# Reading an antibody's interface with a UPF0122 protein

The target, UPF0122 protein DCF49_09685 from Lachnospiraceae: MEKIVEQGLLYDFYGSLLTRHQQEIYEKVVYENLSLNEIAENEGISKQAVHDLVKRCTAIMRSYEEKLGMIRRFSRIRESAARLKKLASLDAVPDRMAQRLTEIAEEICADLES

The starting antibody Fv: VH: EVQLVQSGAEVKKPGASVKVSCKASGYTFTSRYMHWVRQAPGQGLEWIGGIDPSRGRAFYRRKFQGRVTMTADTSTSTVYMELSSLRSEDTAVYYCARLLGISLRAFDYWGQGTLVTVSS VL: DVQVTQSPSSLSASVGDRVTITCRSSQSLTEYEGFIPLSWYLHKPGKAPQLLIYEASKRASGVPDRFSGSGSGTDFTLTISSLQPEDFATYYCQQIVGGLATFGQGTKVEIK

Backbone model:
């Protein structure tokens, strides 16, 4: 599993629960794609300190996902909404009903992503 | 009826700055990140950076760090991108683009583009 | 920065042809909880880019069935099953990992 995809998603869902300093450092990894050396130079701290902070933040956010399952639940709800839209496009579904079902599925997805 | 409406074309001299606006409507402005992408003549699409309008927190492609600033004004639902120390190679069409969702990694709506011409 | 490379750079095709464009990421985009941060866009001169495919294989709203996407890891494909006159354009793949977005260099599809 590529860590950067996981790190980005964990940060999207749980980053707000980190301290401001943790957010600032972690965002340099996931948003700015800086190496640990570059971050250490920018912050005036050791490479090991940056590594340890990033590792700790990742573990904290993984623990939140293990307990809360927000990423997993959003993925499942998005999948269910996609199946609803696919069923709404079937020939047997009247055009008016298909429009309404599609609108509802899109509303669900919009609410999830807000 | 999501719309992203950008400010008009600009002509600038080298060394100047330009500030392009992108006014959003048809959705909750703070619910989506806004990104900026440009296309120089004869070139492909190039990502510049993005901003979380709910926190006003911007992030930039490394190439542009130090020359670009992105801000958001929630009272007018408008994002701004300012590029300084302009060079002729900054001549491009600049687009704002909305991130599809916090968890979905694609740009679903784009502004109409703003041509910025840098000429001596 | 992470690189995304498209192939071919350009191609010539006729209406009705099957067209395949490939995209290779320098970084593996291993799926996490069903999320694959790879998308495809259509871009015509004088118009804004248009989203076609997101999460490697999902069609955006209003995109015709002739467009399909596939792939995983480092290799991804956009297929147009039967090229239409409105499909002559430049196509871009794109990834966003974290906040970092990277576009491929583009593939221009021209009339033969």
């Amino acid at each position: 599993m590529e860590k950067i995809v996981e790190q980005g998603l964990l940060y999207d869902f749980y980053g707000s629960l980190l301290t401001r300093h943790q957010q600032e450092i972690y965002e340099k990894v996931v948003y700015e794609n800086l190496s640990l050396n570059e971050i250490a130079e920018n912050e005036g701290i050791s490479k090991q300190a940056v590594h340890d902070l990033v590792k700790r933040c990742t573990a904290i956010m993984r623990s939140y996902e293990e307990k809360l399952g927000m990423i997993r639940r959003f993925s499942r709800i998005r999948e269910s909404a996609a199946r609803l839209k696919k069923l709404a496009s079937l020939d047997a579904v009247p055009d008016r009903m298909a429009q309404r079902l599609t609108e509802i599925a899109e509303e669900i997805c919009a609410d999830l992503e807000s | 009826e999501v719309q992203l409406v950008q400010s008009g074309a600009e002509v600038k001299k080298p060394g100047a700055s330009v500030k392009v606006s992108c006014k959003a409507s048809g959705y909750t402005f703070t619910s989506r990140y806004m990104h900026w992408v440009r296309q120089a003549p004869g070139q492909g699409l190039e990502w510049i950076g993005g901003i979380d309008p709910s926190r006003g927190r911007a992030f930039y492609r490394r190439k542009f760090q130090g020359r670009v600033t992105m801000t958001a004004d929630t009272s007018t639902s408008t994002v701004y991108m300012e590029l300084s120390s302009l060079r002729s190679e900054d001549t491009a069409v600049y687009y704002c683009a909305r991130l599809l969702g916090i968890s979905l990694r694609a740009f679903d709506y784009w502004g109409q583009g703003t041509l910025v011409t840098v000429s001596s | 920065d992470v690189q995304v490379t498209q192939s071919p750079s350009s191609l010539s095709a006729s209406v009705g042809d099957r067209v395949t464009i490939t995209c290779r990421s320098s970084q593996s985009l291993t799926e996490y909880e069903g999320f694959i941060p790879l998308s495809w866009y259509l871009h015509k001169p004088g118009k804004a880019p248009q989203l076609l495919i997101y999460e490697a294989s999902k069609r955006a709203s209003g995109v015709p069935d002739r467009f399909s996407g596939s792939g995983s890891g480092t290799d991804f494909t956009l297929t147009i099953s039967s090229l239409q006159p409105e499909d002559f354009a430049t196509y871009y793949c794109q990834q966003i990992v974290g906040g970092l977005a990277t576009f491929g260099q583009g593939t221009k599809v021209e009339i033969k």

The site is mostly helical, mixing nonpolar target residues such as Leu9, Phe13 and Ile71 with charged ones such as Asp12, Glu27 and Arg78. Numbering is sequential along each chain. Every structure and binding effect here is computed, not measured. Each round makes one swap in the baseline, the best design so far.

## Light-chain CDR1 and the heavy-chain loops

Light-chain Tyr32 rests against target Glu6, Leu9 and Ile71. Does Tyr32→Leu strengthen the antibody's hold?

No, predicted binding stays roughly where it was, and tyrosine remains. Leucine meets target Met1 and Leu9, so a different nonpolar side chain apparently serves.

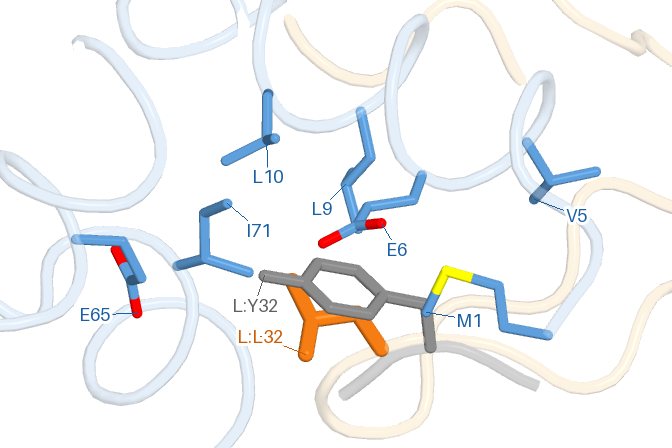
Light-chain Tyr32→Leu, with the old side chain gray, the new one orange, and target residues, including Leu9 and Ile71, blue. Throughout, dashed lines are the polar contacts of just the one model drawn; a bond that most other predictions lack is treated as absent in the text.

Heavy-chain Arg105 forms a salt bridge with target Asp12. Is binding better after Arg105→Ser, or not?

It is predicted to be worse, so arginine stays. The variant cannot be placed reliably, but a short, neutral serine presumably cannot replace the charge pair.

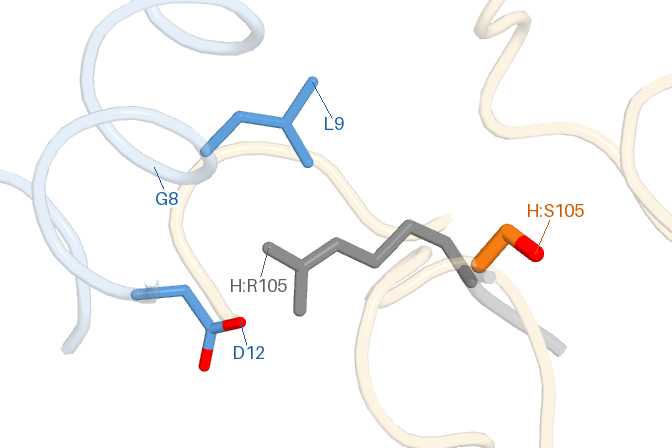
Heavy-chain Arg105→Ser near target Gly8, Leu9 and Asp12.

Heavy-chain Leu104 lies against target Glu113. What is your verdict on Leu104→Lys: tighter, looser or the same?

The same, by prediction, and the baseline stands. Lysine forms a salt bridge with Glu113 but nears positive target Arg78, while heavy-chain Ile102 and Ser103 lose backbone hydrogen bonds to Glu113. Gains and losses may cancel.

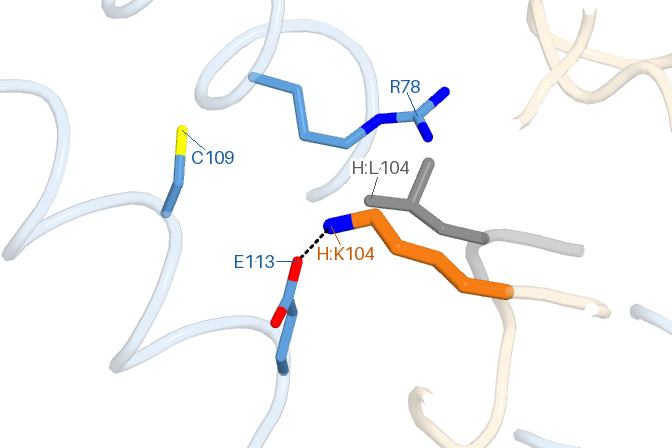
Heavy-chain Leu104→Lys with target Arg78 and Glu113.

Heavy-chain Arg57 pairs with target Glu27 and hydrogen-bonds to target Gln23, close to the like charge of target Arg20. After Arg57→Lys, does the antibody bind more or less avidly?

Apparently neither; computed binding looks unchanged, and arginine is kept. Lysine only grazes Glu27, while heavy-chain Ser103 gains contact with target Phe74. Relief from Arg20 may offset the lost bonds.

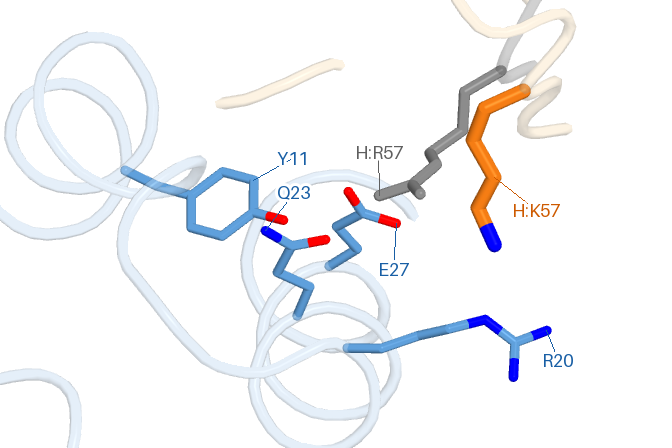
Heavy-chain Arg57→Lys with target Arg20, Gln23 and Glu27.

Light-chain Phe35 sits among target Leu9, Ile71, Ser75 and Arg78. Does Phe35→Glu make this a weaker binder?

Yes, far weaker in the prediction, and the swap is dropped. No dependable structure emerges. Replacing a ring with a charge beside leucine and isoleucine probably costs more than Arg78 could repay.

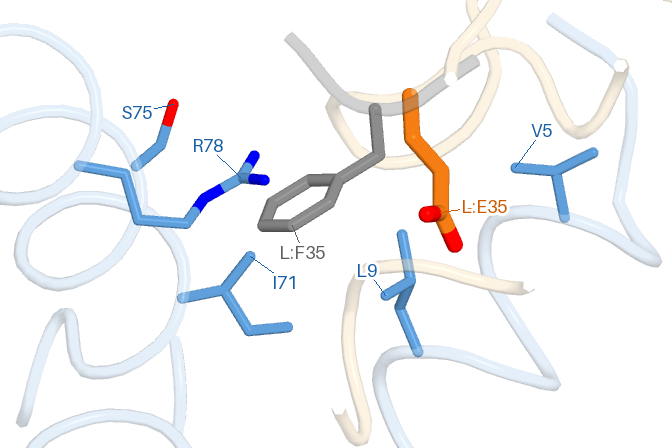
Light-chain Phe35→Glu, laid onto the earlier pose, beside target Leu9, Ile71 and Arg78.

Light-chain Thr30 just brushes target Glu2 and Val5. Should we expect Thr30→Phe to leave binding intact, or change it?

Expect it to stay intact; threonine remains. The ring leans on Glu2, a charged neighbour that likely offers little hydrophobic reward.

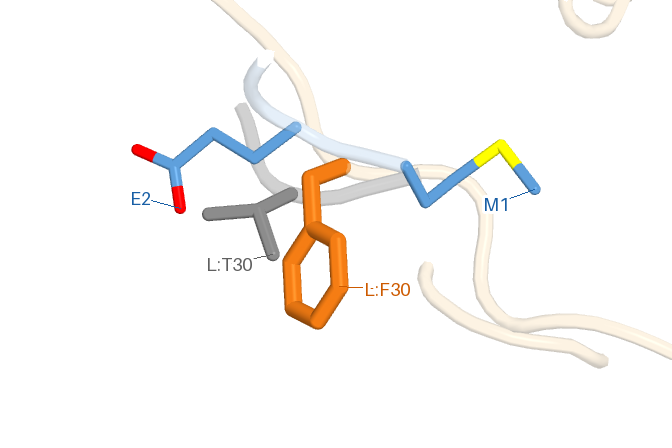
Light-chain Thr30→Phe near target Met1 and Glu2.

## Around target Glu27, Asp12, Glu113 and Tyr31

Heavy-chain Arg55 also forms a salt bridge with target Glu27. Does Arg55→Lys strengthen the hold?

No, modelled binding hardly moves, and neither does the baseline. Lysine gives up the bridge and skims target Gln23. Elsewhere, heavy-chain Ser103 loses its bonds to target Glu113, while new contacts, including heavy-chain Phe59 against target Glu32, may compensate.

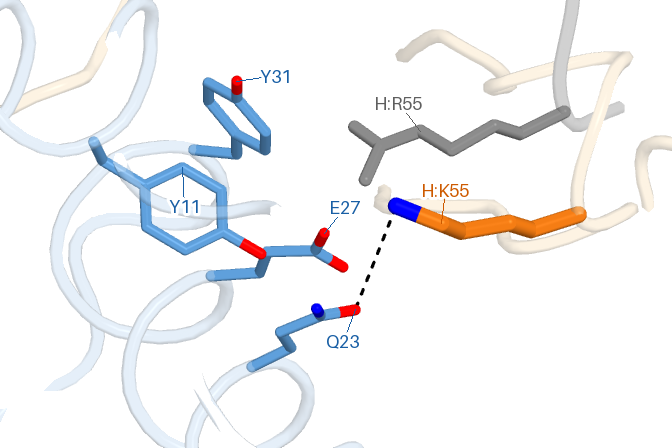
Heavy-chain Arg55→Lys with target Gln23 and Glu27.

Return to heavy-chain Arg105, the partner of target Asp12. Is binding better after Arg105→Glu, or not?

It is predicted to be far worse, so arginine stays again. The geometry is uncertain, but an acid facing Asp12 would repel it, which could explain why reversing the charge hurts more than removing it.

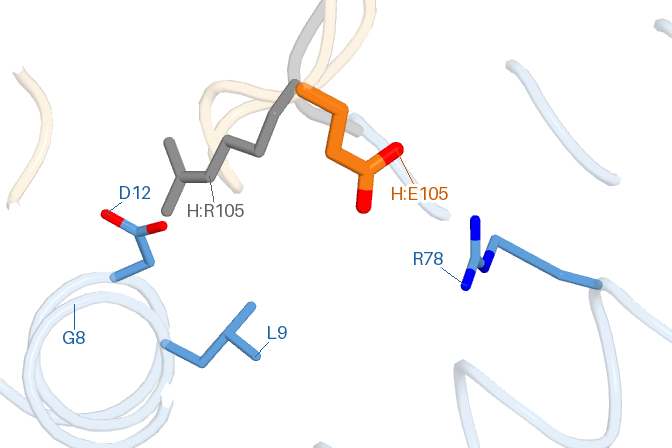
Heavy-chain Arg105→Glu, laid onto the earlier pose, near target Asp12 and Arg78.

Heavy-chain Arg32 makes only glancing contact with target Ala110, Glu113 and Ser114. Is binding tighter, looser or the same with Arg32→Leu?

The same, as computed, and the swap is set aside. Leucine scarcely reaches Glu113. Heavy-chain Ser103 loses its bonds there, and heavy-chain Arg105 gains one to the backbone of target Gly8. Position 32 seems to contribute little in this baseline.

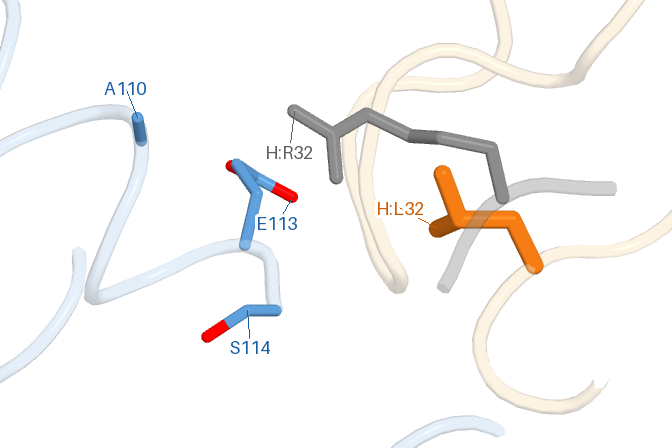
Heavy-chain Arg32→Leu beside target Ala110, Glu113 and Ser114.

Heavy-chain Tyr33 presses against target Tyr31 and hydrogen-bonds to it. After Tyr33→Phe, does the antibody bind more or less avidly?

Far more avidly, the prediction says, and Phe33 enters the baseline. The ring contact survives without the hydrogen bond. Contacts alone do not explain so large a gain; perhaps stripping water from the hydroxyl costs more than its bond returns.

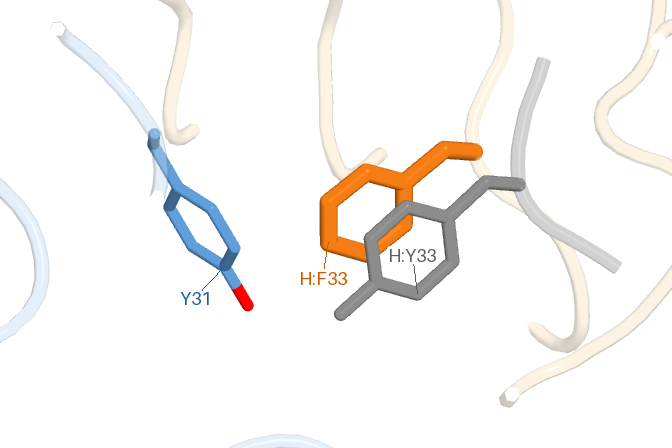
Heavy-chain Tyr33→Phe against target Tyr31.

## Light-chain CDR2 and CDR1

Light-chain Ser61 hydrogen-bonds to target Glu106. Does Ser61→Val make a weaker binder?

No, predicted binding is about unchanged, and serine stays. Valine touches Glu106 without bonding, and heavy-chain Ser103 and Leu104 lose a bond to target Glu113 and contact with target Arg78, respectively. The Glu106 bond seems dispensable.

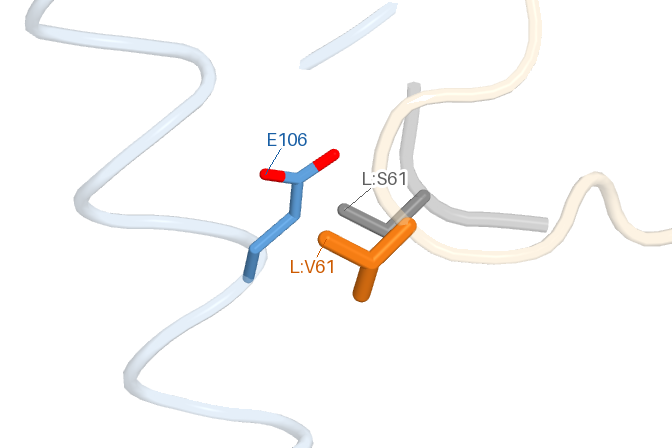
Light-chain Ser61→Val beside target Glu106.

Light-chain Thr30 still lies at the fringe of target Glu2 and Val5. Should Thr30→Ile leave binding intact, or change it?

It leaves modelled binding intact and is not adopted. Isoleucine settles against Glu2, and heavy-chain Leu104 slips off target Arg78. As with phenylalanine, nonpolar bulk here appears to earn nothing.

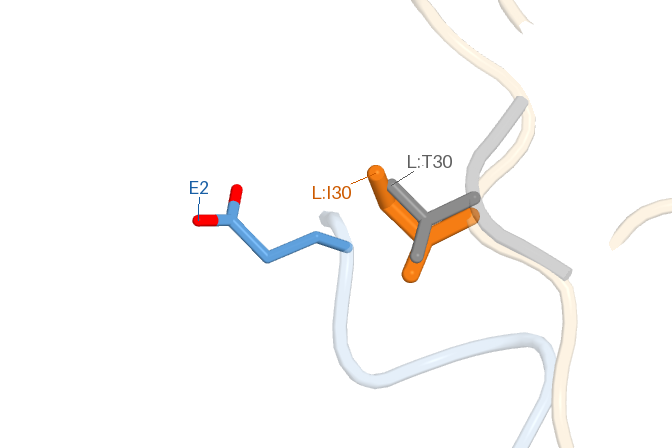
Light-chain Thr30→Ile near target Glu2.

Consider again light-chain Ser61, bonded to target Glu106. Does Ser61→Arg strengthen the hold?

No, computed binding stays about level, and the baseline keeps serine. Arginine does lie along Glu106 and form a salt bridge, but competition from water and the cost of ordering a long side chain may absorb the benefit.

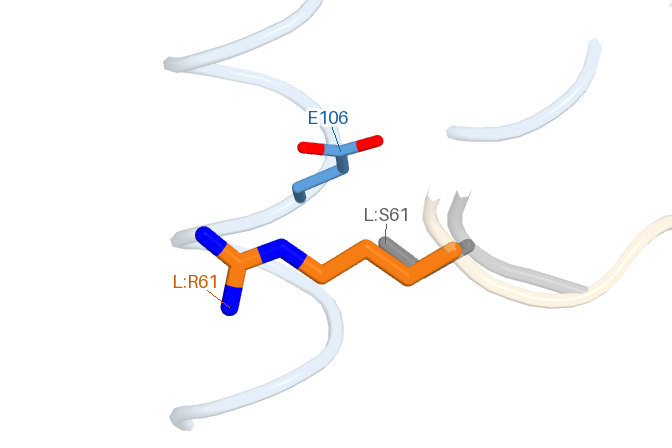
Light-chain Ser61→Arg beside target Glu106.

Light-chain Tyr32 still covers target Glu6, Leu9 and Ile71. Is binding better after Tyr32→Ser, or not?

The prediction is far worse, and tyrosine is retained. There is no trustworthy pose to inspect. Since leucine is tolerated and serine is not, nonpolar bulk probably matters more here than a hydroxyl.

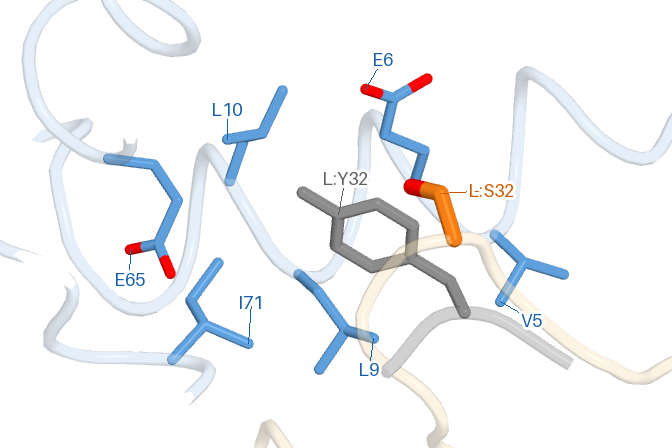
Light-chain Tyr32→Ser, laid onto the earlier pose, with target Glu6, Leu9 and Ile71.

## Around target Phe13 and Ile71

Heavy-chain Ser103 touches target Phe13 and hydrogen-bonds to target Glu113. Your verdict on Ser103→Gly: tighter, looser or the same?

Tighter, by prediction, so Gly103 joins heavy-chain Phe33 in the baseline. Its backbone bonds to target Asp12. Heavy-chain Ile102 reaches target Phe74 and shifts its backbone bond from Glu113 to target Arg78. Heavy-chain Leu104 leaves Glu113, heavy-chain Arg32 gains a salt bridge to it, and light-chain Lys58 no longer sits near Arg78's like charge. Glycine's backbone freedom plausibly lets the loop reseat.

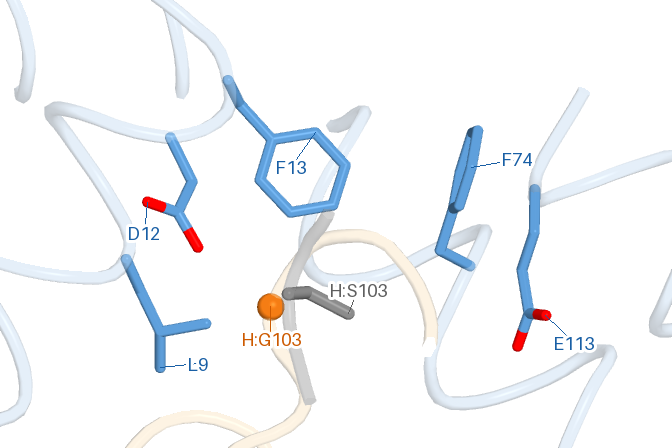
Heavy-chain Ser103→Gly among target Asp12, Phe13, Phe74 and Glu113.

Light-chain Glu33 contacts target Ile71 and Arg72, bonds through its backbone to target Ser75, and lies near another acid, target Glu65. After Glu33→Tyr, is binding more or less avid?

Apparently neither; predicted binding looks unchanged, and glutamate stays. Tyrosine keeps those contacts and hydrogen-bonds to Glu65. Costs elsewhere may balance this: light-chain Phe35 trades Ile71 for target Phe74, heavy-chain Ile102 loses its bond to target Arg78, and light-chain Lys58 approaches that arginine again.

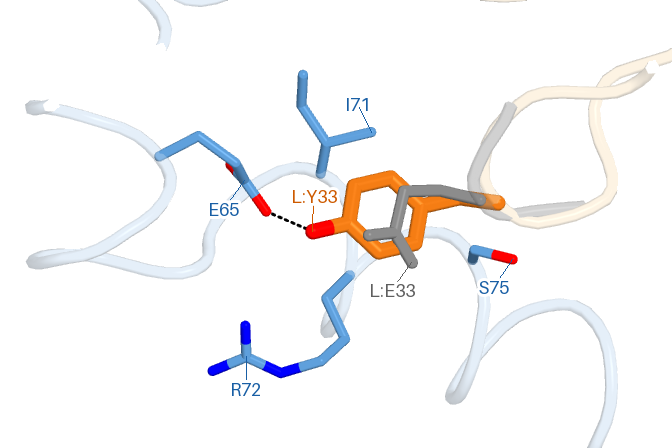
Light-chain Glu33→Tyr with target Glu65, Ile71, Arg72 and Ser75.

## The whole interface

The best design carries heavy-chain Tyr33→Phe and Ser103→Gly. It is predicted to bind far better than the start, with moderate confidence in the modelled interface.

Its sequence: VH: EVQLVQSGAEVKKPGASVKVSCKASGYTFTSRFMHWVRQAPGQGLEWIGGIDPSRGRAFYRRKFQGRVTMTADTSTSTVYMELSSLRSEDTAVYYCARLLGIGLRAFDYWGQGTLVTVSS VL: DVQVTQSPSSLSASVGDRVTITCRSSQSLTEYEGFIPLSWYLHKPGKAPQLLIYEASKRASGVPDRFSGSGSGTDFTLTISSLQPEDFATYYCQQIVGGLATFGQGTKVEIK

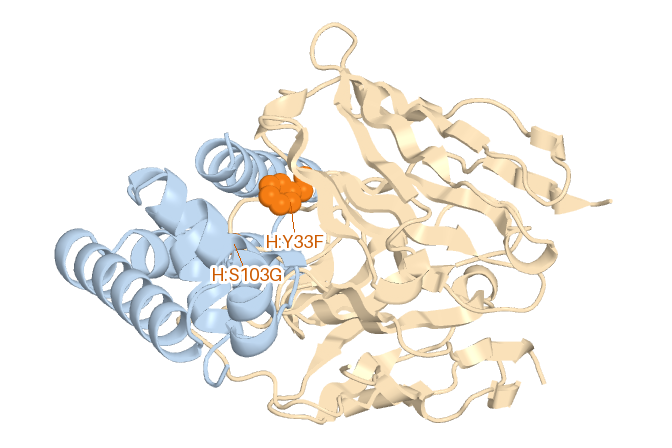
The final complex, target pale blue and antibody pale orange, with orange spheres marking heavy-chain Tyr33→Phe and Ser103→Gly.

So what does this target want? The predictions favor large hydrophobic side chains over target Leu9 and Ile71: phenylalanine at light-chain 35, and tyrosine or leucine at light-chain 32. They favor arginine at heavy-chain 105 facing target Asp12, glycine nearby at heavy-chain 103, and phenylalanine at heavy-chain 33 against target Tyr31.

They give little reward for extra bulk at light-chain 30, or for new salt bridges from light-chain 61 or heavy-chain 104. They argue against a small polar residue at light-chain 32, an acid at light-chain 35, and removing or, above all, reversing the positive charge at heavy-chain 105.